User: The target is a bacterial DUF3768 domain-containing protein: MKRLKTEEIRRLNDLLRKRQIGGQIILTQGIAALDESAAIMSRVREFDDFEPENDPYQEHDFGSFDYEDQGEGEQHTIFWKIDYYDEDMNGLSEDPADPEKTNRVMTVMLAEER

The starting antibody Fv is: VH: QVQLQESGPGLVKPSETLSLTCTVSGFSVSGGHWHWVRQAPGKGLEWLGVITEYGTTVYNTPFTSRLTISVDTSKNQFSLKLSSVTAADTAVYYCARDNYRSLLHWGQGTLVTVSS VL: EIVLTQSPDFQSVTPKEKVTITCRASQSVFKELHWYQQKPDQSPKLLIKHASNLESGIPSRFSGSGSGTDFTLTINSLEAEDAATYYCQQSLMVPWTFGQGTKLEIK

All structures and outcomes here are computed rather than measured, with each edit's effect inferred from a predicted interface.

What does L:p.His50Val do, numbering sequentially along each chain?

Expert: L:His50, in the light chain's CDR-L2, rests against target Leu92. The edit is predicted to impair binding. Valine still touches that leucine, and heavy-chain H:Tyr100 gains contacts with target Leu92 and Ser93, but H:Tyr54 loses its hydrogen bond to target Thr6. Histidine's flat ring may cover the leucine better than a short, branched side chain.

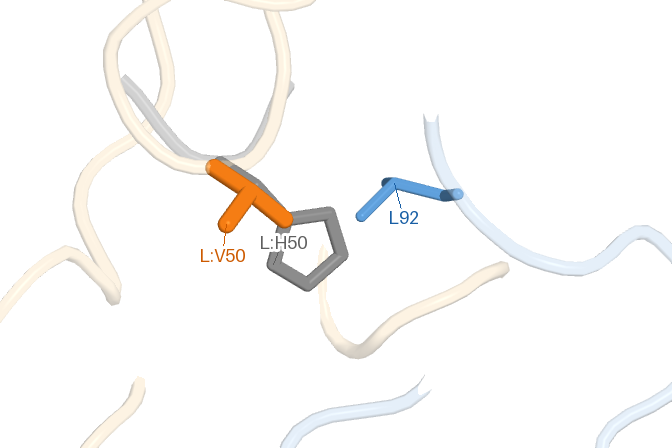
L:p.His50Val is shown beside target Leu92, with the old side chain gray, the new one orange and the target blue. In every panel, a dashed line is a polar contact in that particular model; the text follows the consensus of the predictions, so the two can differ.

User: What about L:p.Leu92Val?

Expert: The antibody's own L:Leu92, in CDR-L3, lies against target Phe62. Valine is predicted to impair binding severely, and no reliable bound arrangement emerges. It is also hydrophobic, but may be too short to reach the aromatic ring.

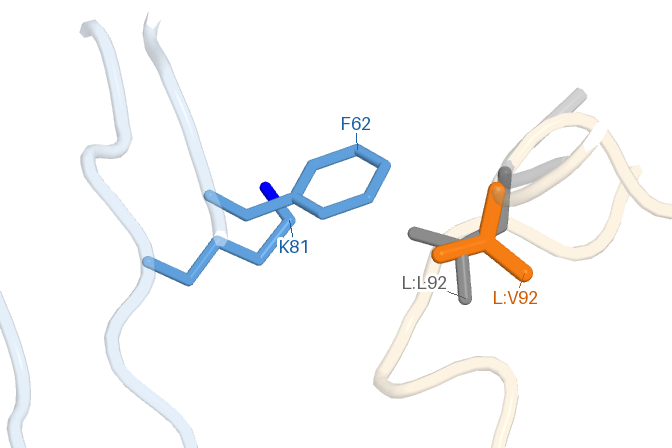
L:p.Leu92Val is shown with target Phe62 and Lys81.

User: How does L:p.Asn53Asp fare?

Expert: L:Asn53, in CDR-L2, touches target Leu92. This candidate is predicted to impair binding greatly, leaving the complex too uncertain to read. The shape hardly changes, so a plausible cost is placing a negative charge against a nonpolar side chain.

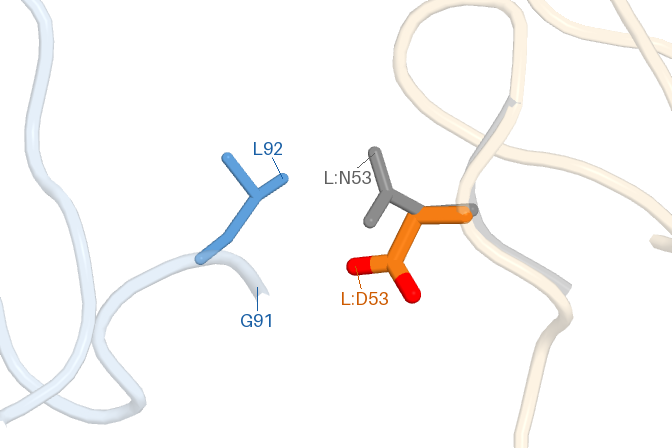
L:p.Asn53Asp appears beside target Gly91 and Leu92.

User: And H:p.Val58Met + L:p.Asn53Val?

Expert: H:Val58, in CDR-H2, only grazes target Pro56, while L:Asn53 meets target Leu92. Together the edits are predicted to impair binding sharply. There is no dependable structure to explain why, and neither edit can be singled out. The starting sequence remains the best design so far.

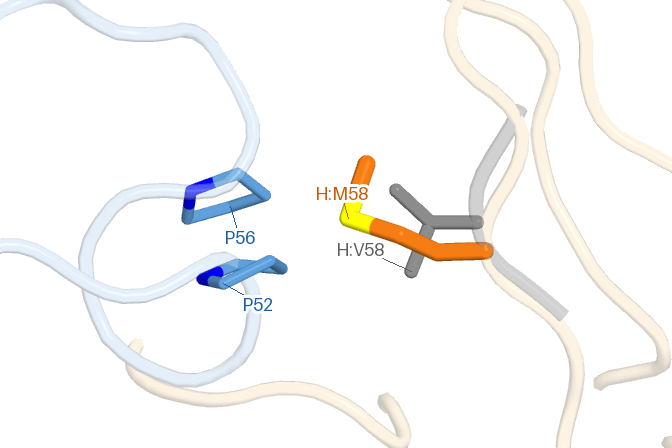
H:p.Val58Met is shown with target Pro52 and Pro56.

User: What happens with H:p.Arg101Lys?

Expert: H:Arg101, in CDR-H3, leans on target Tyr57 and forms salt bridges with target Glu59 and Asp61. Lysine is predicted to improve binding and is carried forward. It keeps all those interactions, while H:Tyr54 loses its hydrogen bond to target Thr6. The smaller charged group may fit more easily, but the contacts do not explain the gain.

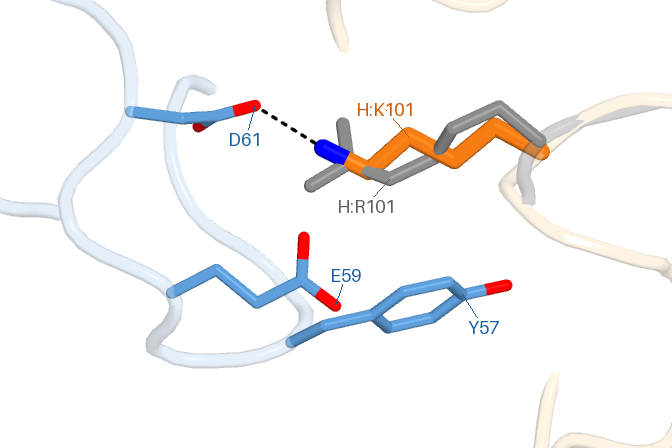
H:p.Arg101Lys appears among target Tyr57, Glu59 and Asp61.

User: What comes of H:p.His33Met + L:p.Trp96Met?

Expert: H:His33 in CDR-H1 and L:Trp96 in CDR-L3 both flank target Tyr57. Against the best design so far, the pair is predicted to impair binding heavily. Both methionines still touch the tyrosine, L:Ser91 joins them, and L:Met96 reaches target Pro56. However, the tyrosine loses its hydrogen bond with H:His35 and its contact with H:Thr52, and H:Glu53 loses its bond to the backbone of target Thr6. Rigid rings may shape this pocket better than flexible chains.

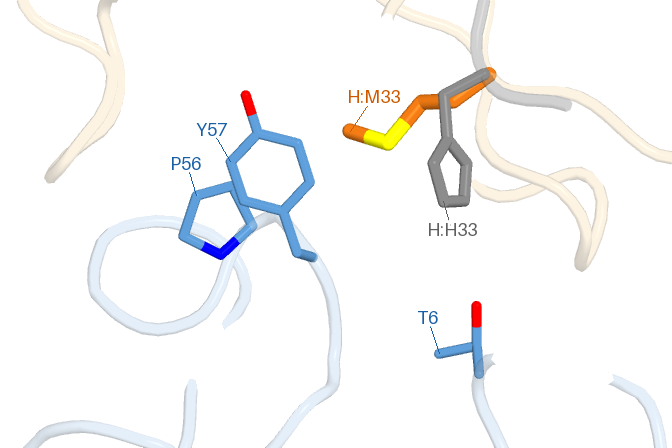
H:p.His33Met is shown with target Thr6, Pro56 and Tyr57.

User: What does H:p.Glu53Lys do?

Expert: H:Glu53, in CDR-H2, touches target Thr6 and hydrogen-bonds to its side chain and backbone. Reversing the charge is predicted to impair binding severely, with no trustworthy placement of the antibody. A likely reason is that lysine cannot accept hydrogen bonds as a carboxylate does.

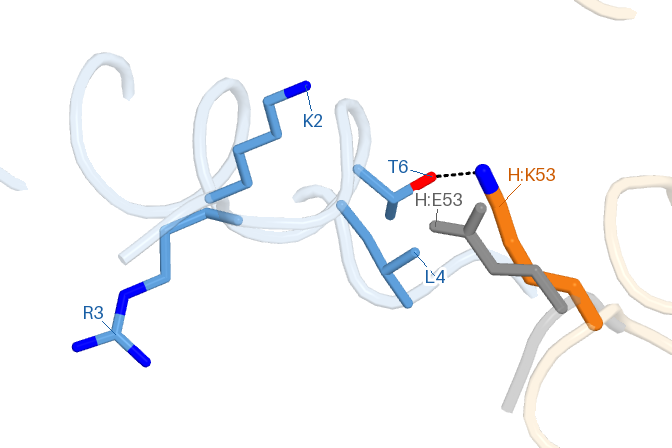
H:p.Glu53Lys appears with target Lys2, Arg3, Leu4 and Thr6.

User: How about L:p.Asn53Phe?

Expert: L:Asn53 sits against target Leu92. Phenylalanine is predicted to improve binding, and joins H:Lys101 in the best design so far. The ring touches both target Gly91 and Leu92, suggesting that a broad nonpolar face suits this loop, where glycine leaves the backbone accessible.

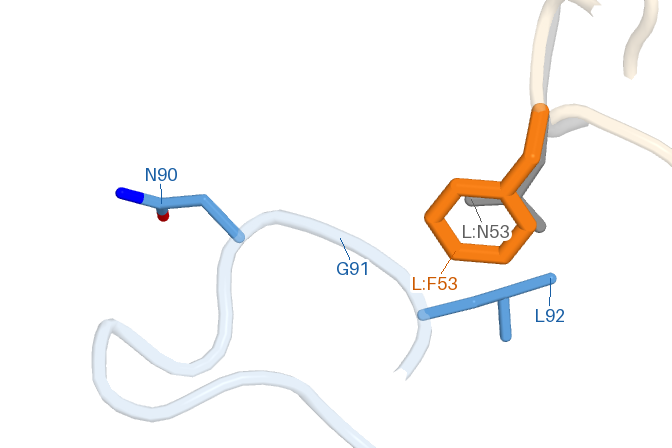
L:p.Asn53Phe is shown beside target Asn90, Gly91 and Leu92.

User: And L:p.Ser28Trp + L:p.Phe53Val?

Expert: L:Ser28, in CDR-L1, contacts target Arg114, and L:Phe53 covers target Gly91 and Leu92. The combination is predicted to impair binding. Tryptophan spreads over target Phe79, Met109, Glu113 and Arg114, but valine keeps only the leucine. L:Phe30 also loses target Arg114, and framework residue L:Lys49 loses target Leu92. Those losses may outweigh the added surface, though either edit could be responsible.

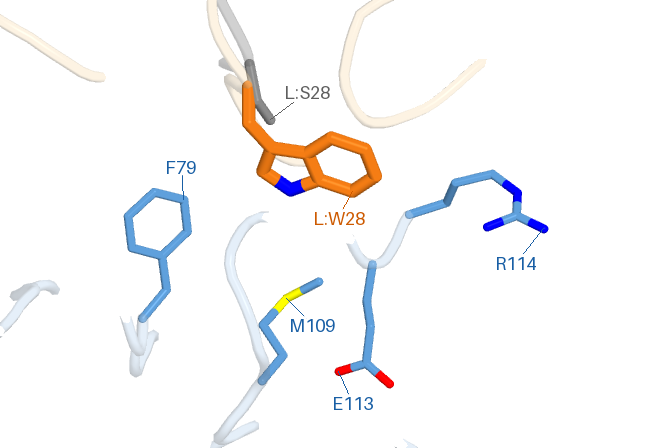
L:p.Ser28Trp appears with target Phe79, Met109, Glu113 and Arg114.

User: What is the effect of L:p.His50Ser?

Expert: L:His50 lies on target Leu92. Serine is predicted to impair binding, although the contact survives. As with valine, a smaller side chain probably covers the leucine less fully than the ring does.

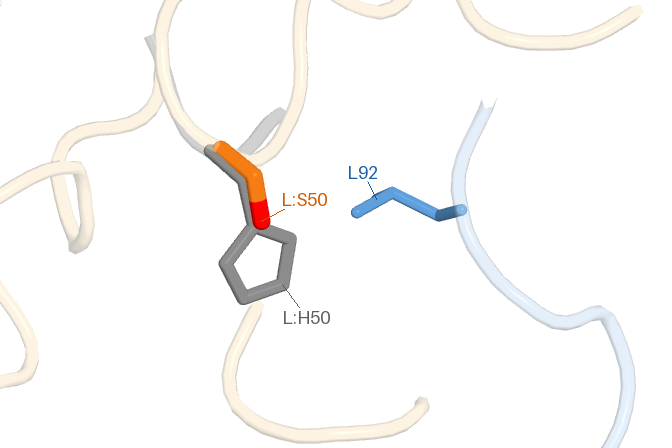
L:p.His50Ser is shown next to target Leu92.

User: What does H:p.Glu53Lys do with L:Phe53 in place?

Expert: Here H:Glu53 touches target Leu4 and Thr6, hydrogen-bonding to the threonine's backbone and side chain. The edit is again predicted to impair binding greatly. Lysine retains only the side-chain bond. H:Tyr54 loses target Leu4 and Arg10, and H:Lys101 loses its salt bridge to target Glu59. CDR-L1 gains contacts with target Thr107 and Ala111, but L:Arg24 nears the like charge of target Arg114. The missing backbone bond fits the idea that this position needs an acceptor.

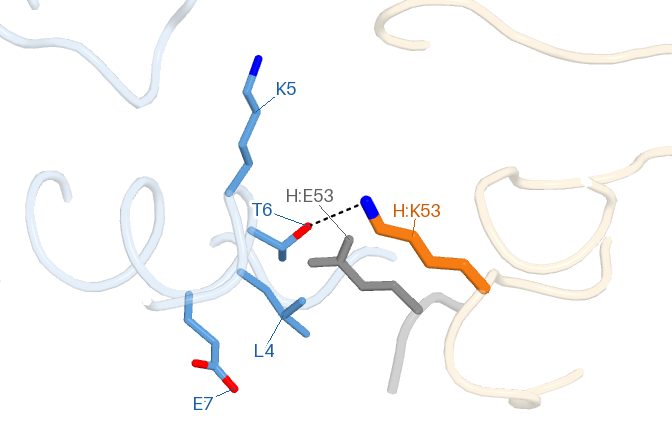
H:p.Glu53Lys is shown with target Leu4, Lys5, Thr6 and Glu7.

User: How does H:p.Val58Phe + L:p.Val94His fare?

Expert: H:Val58 brushes target Pro52 and Pro56. L:Val94, in CDR-L3, nestles against target Glu53 and Pro56, with a backbone-to-backbone hydrogen bond to that glutamate. This candidate is predicted to impair binding drastically and yields no convincing complex. Either larger side chain might crowd the target loop.

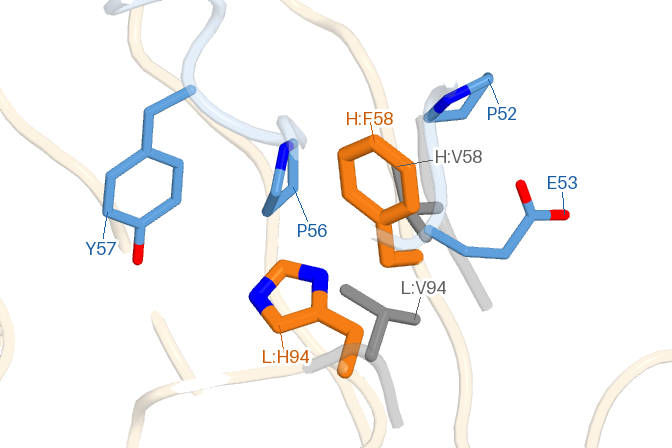
H:p.Val58Phe + L:p.Val94His appears with target Pro52, Glu53, Pro56 and Tyr57.

User: What about H:p.Gly31Glu + H:p.Tyr54Asn?

Expert: H:Gly31, in CDR-H1, has no consistent target contact. H:Tyr54, in CDR-H2, touches target Leu4, Thr6, Glu7 and Gln58, and hydrogen-bonds to target Arg10 and the Glu7 backbone. The pair is predicted to improve binding, so both edits are kept.

H:Glu31 finds no steady partner, and H:Asn54 only skims target Leu4 and Gln58. H:Glu53 gains a hydrogen bond to the backbone of target Lys5, while H:Lys101 loses its bridge to target Glu59. Removing the bulky ring may let the neighbouring glutamate settle better, but the two edits' contributions cannot be separated.

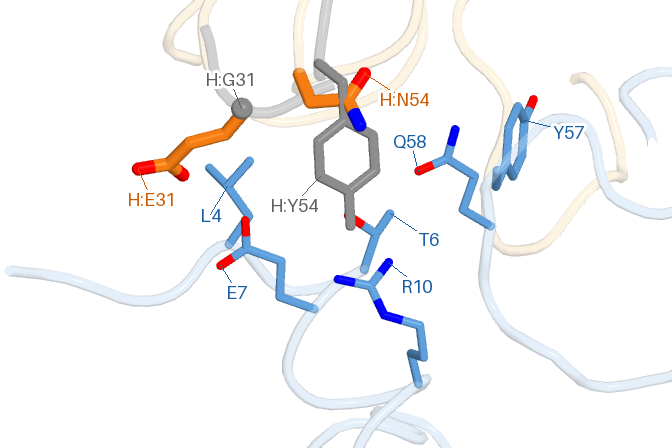
H:p.Gly31Glu + H:p.Tyr54Asn is shown with target Leu4, Thr6, Glu7, Arg10, Tyr57 and Gln58.

User: And L:p.Lys31Arg?

Expert: L:Lys31, in CDR-L1, makes no lasting contact with the target. Predicted binding is essentially unchanged, and lysine stays. Arginine also finds no partner, which probably explains why the swap matters little.

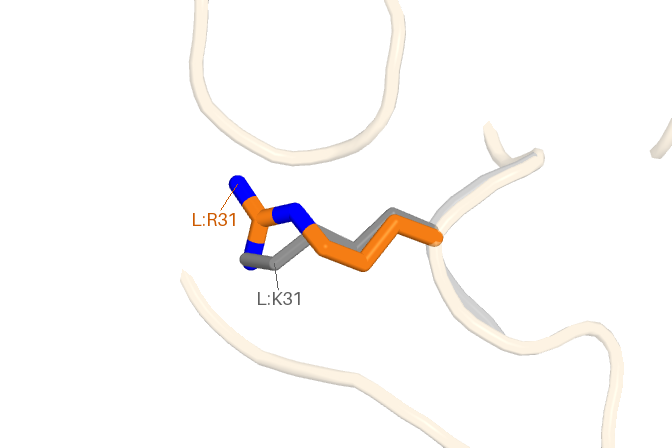
L:p.Lys31Arg is shown with no target residue near enough to draw.

User: What happens with L:p.Met93Lys?

Expert: L:Met93, in CDR-L3, rests on target Glu53 and Asn54. The edit is predicted to leave binding about the same and is not adopted. Lysine makes only glancing contact with target Glu53 and Phe62, so methionine's packing may contribute little.

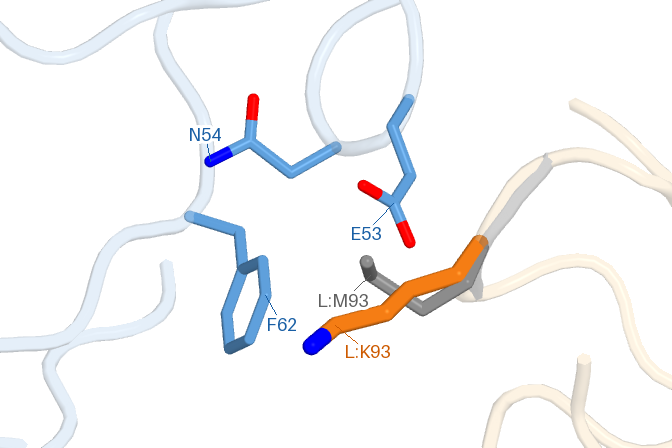
L:p.Met93Lys appears with target Glu53, Asn54 and Phe62.

User: How about L:p.Val94Trp?

Expert: L:Val94 fits against target Glu53 and Pro56 and bonds to the glutamate's backbone. Tryptophan is predicted to impair binding severely. It touches target Asn54, Pro56 and Tyr57, and CDR-H2 gains contacts with target Pro56 and Gln58. However, the backbone bond disappears, as do L:Met93's packing and a hydrogen bond from H:Tyr100 to target Asp95. The extra bulk seems to push CDR-L3 out of alignment with the target loop.

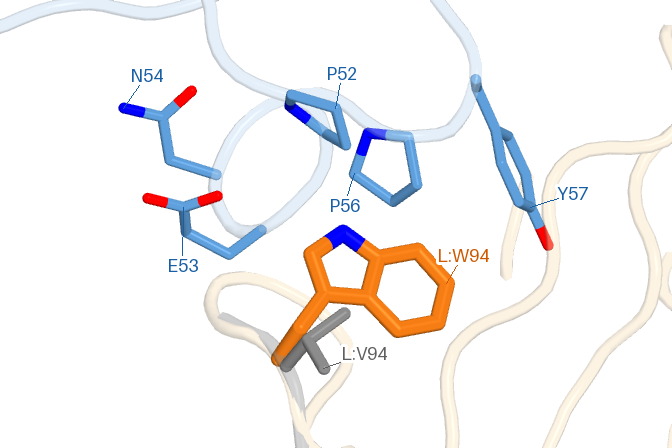
L:p.Val94Trp is shown with target Pro52, Glu53, Asn54, Pro56 and Tyr57.

User: What comes of H:p.Tyr100Gln + L:p.Phe30Trp?

Expert: H:Tyr100, in CDR-H3, hydrogen-bonds to target Asp95 and touches target Pro96. L:Phe30, in CDR-L1, lies among target Phe62, Phe79, Lys81, Met109 and Arg114. These edits are predicted to improve binding and are both carried forward.

Glutamine keeps the proline contact and bonds to the backbone of target Ser93. Tryptophan lies on target Lys81, Thr107 and Met109 and donates a hydrogen bond to target Asp83, which phenylalanine's ring cannot do. L:Ser28 gains target Phe79 and Ala111, and L:Phe53 reaches target Tyr85, although L:Glu32 loses its salt bridge to target Lys81. The new hydrogen bonds may account for the gain, but neither edit is tested alone.

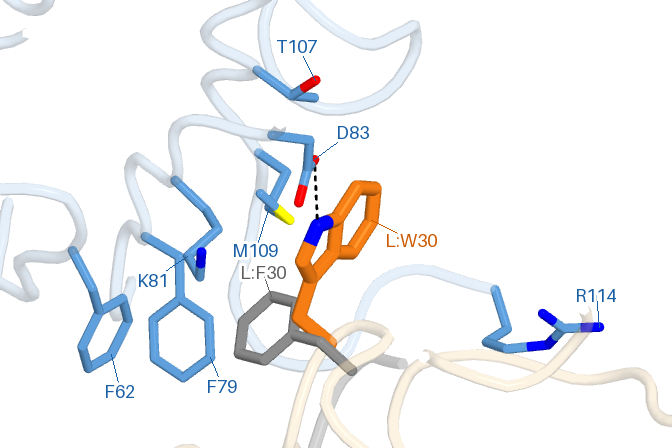
L:p.Phe30Trp appears among target Phe62, Phe79, Lys81, Asp83, Thr107, Met109 and Arg114.

User: What does H:p.Gln100Phe + L:p.Phe53Ile do?

Expert: H:Gln100 bonds to the backbone of target Ser93 and touches target Pro96, while L:Phe53 spans target Tyr85, Gly91 and Leu92. This candidate is predicted to impair binding. H:Phe100 meets target Tyr84, Leu92 and Pro96 without the hydrogen bond, and L:Ile53 retains only the leucine. Despite some new contacts elsewhere, L:Trp30 gives up target Lys81, Asp83 and Thr107 for Phe79. The added nonpolar contact probably fails to repay the lost bonds and ring coverage.

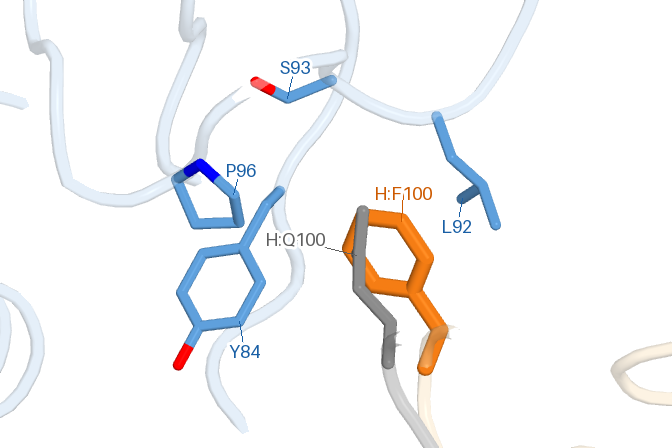
H:p.Gln100Phe is shown with target Tyr84, Leu92, Ser93 and Pro96.

User: Which design is best overall?

Expert: It carries H:p.Gly31Glu + H:p.Tyr54Asn + H:p.Tyr100Gln + H:p.Arg101Lys + L:p.Phe30Trp + L:p.Asn53Phe. Together these are predicted to improve binding greatly over the start, with a confidently modelled interface.

Its sequence is: VH: QVQLQESGPGLVKPSETLSLTCTVSGFSVSEGHWHWVRQAPGKGLEWLGVITENGTTVYNTPFTSRLTISVDTSKNQFSLKLSSVTAADTAVYYCARDNQKSLLHWGQGTLVTVSS VL: EIVLTQSPDFQSVTPKEKVTITCRASQSVWKELHWYQQKPDQSPKLLIKHASFLESGIPSRFSGSGSGTDFTLTINSLEAEDAATYYCQQSLMVPWTFGQGTKLEIK

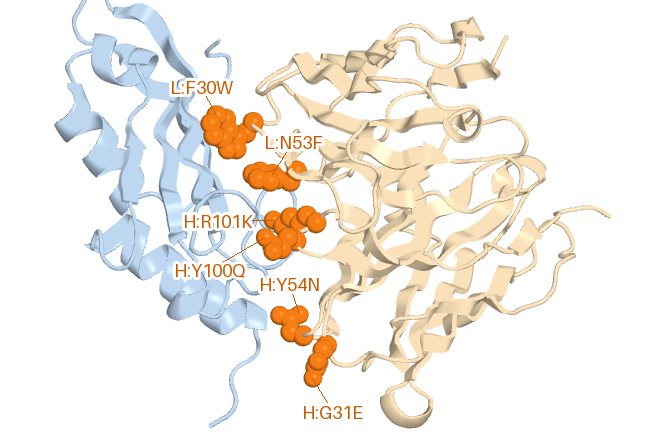
The whole final complex is shown with the target pale blue, the antibody pale orange and the changed side chains as orange spheres.

User: What does this target want from a binder?

Expert: The predictions favor an intact pocket around target Tyr57, with rings at H:His33 and L:Trp96 and hydrogen bonds from H:His35 and H:Asp98. Beside it, H:Lys101 is preferred to arginine as the partner for target Asp61. They also favor an acceptor at H:Glu53 for the backbone of target Lys5 and Thr6, a compact L:Val94 against target Glu53 and Pro56, and the reach of L:Leu92 toward target Phe62.

Around target Leu92, the rings of L:His50 and L:Phe53 do best. L:Trp30 and H:Gln100, which combine packing with hydrogen bonds to target Asp83 and Ser93, are supported only as a pair, as are H:Glu31 and H:Asn54.

The predictions argue against lysine at H:53, aspartate at L:53, smaller side chains at L:50 or L:92, bulk at L:94, and exchanging both pocket rings for methionine. Extra contacts alone are a poor guide, since several candidates add them while predicted binding falls.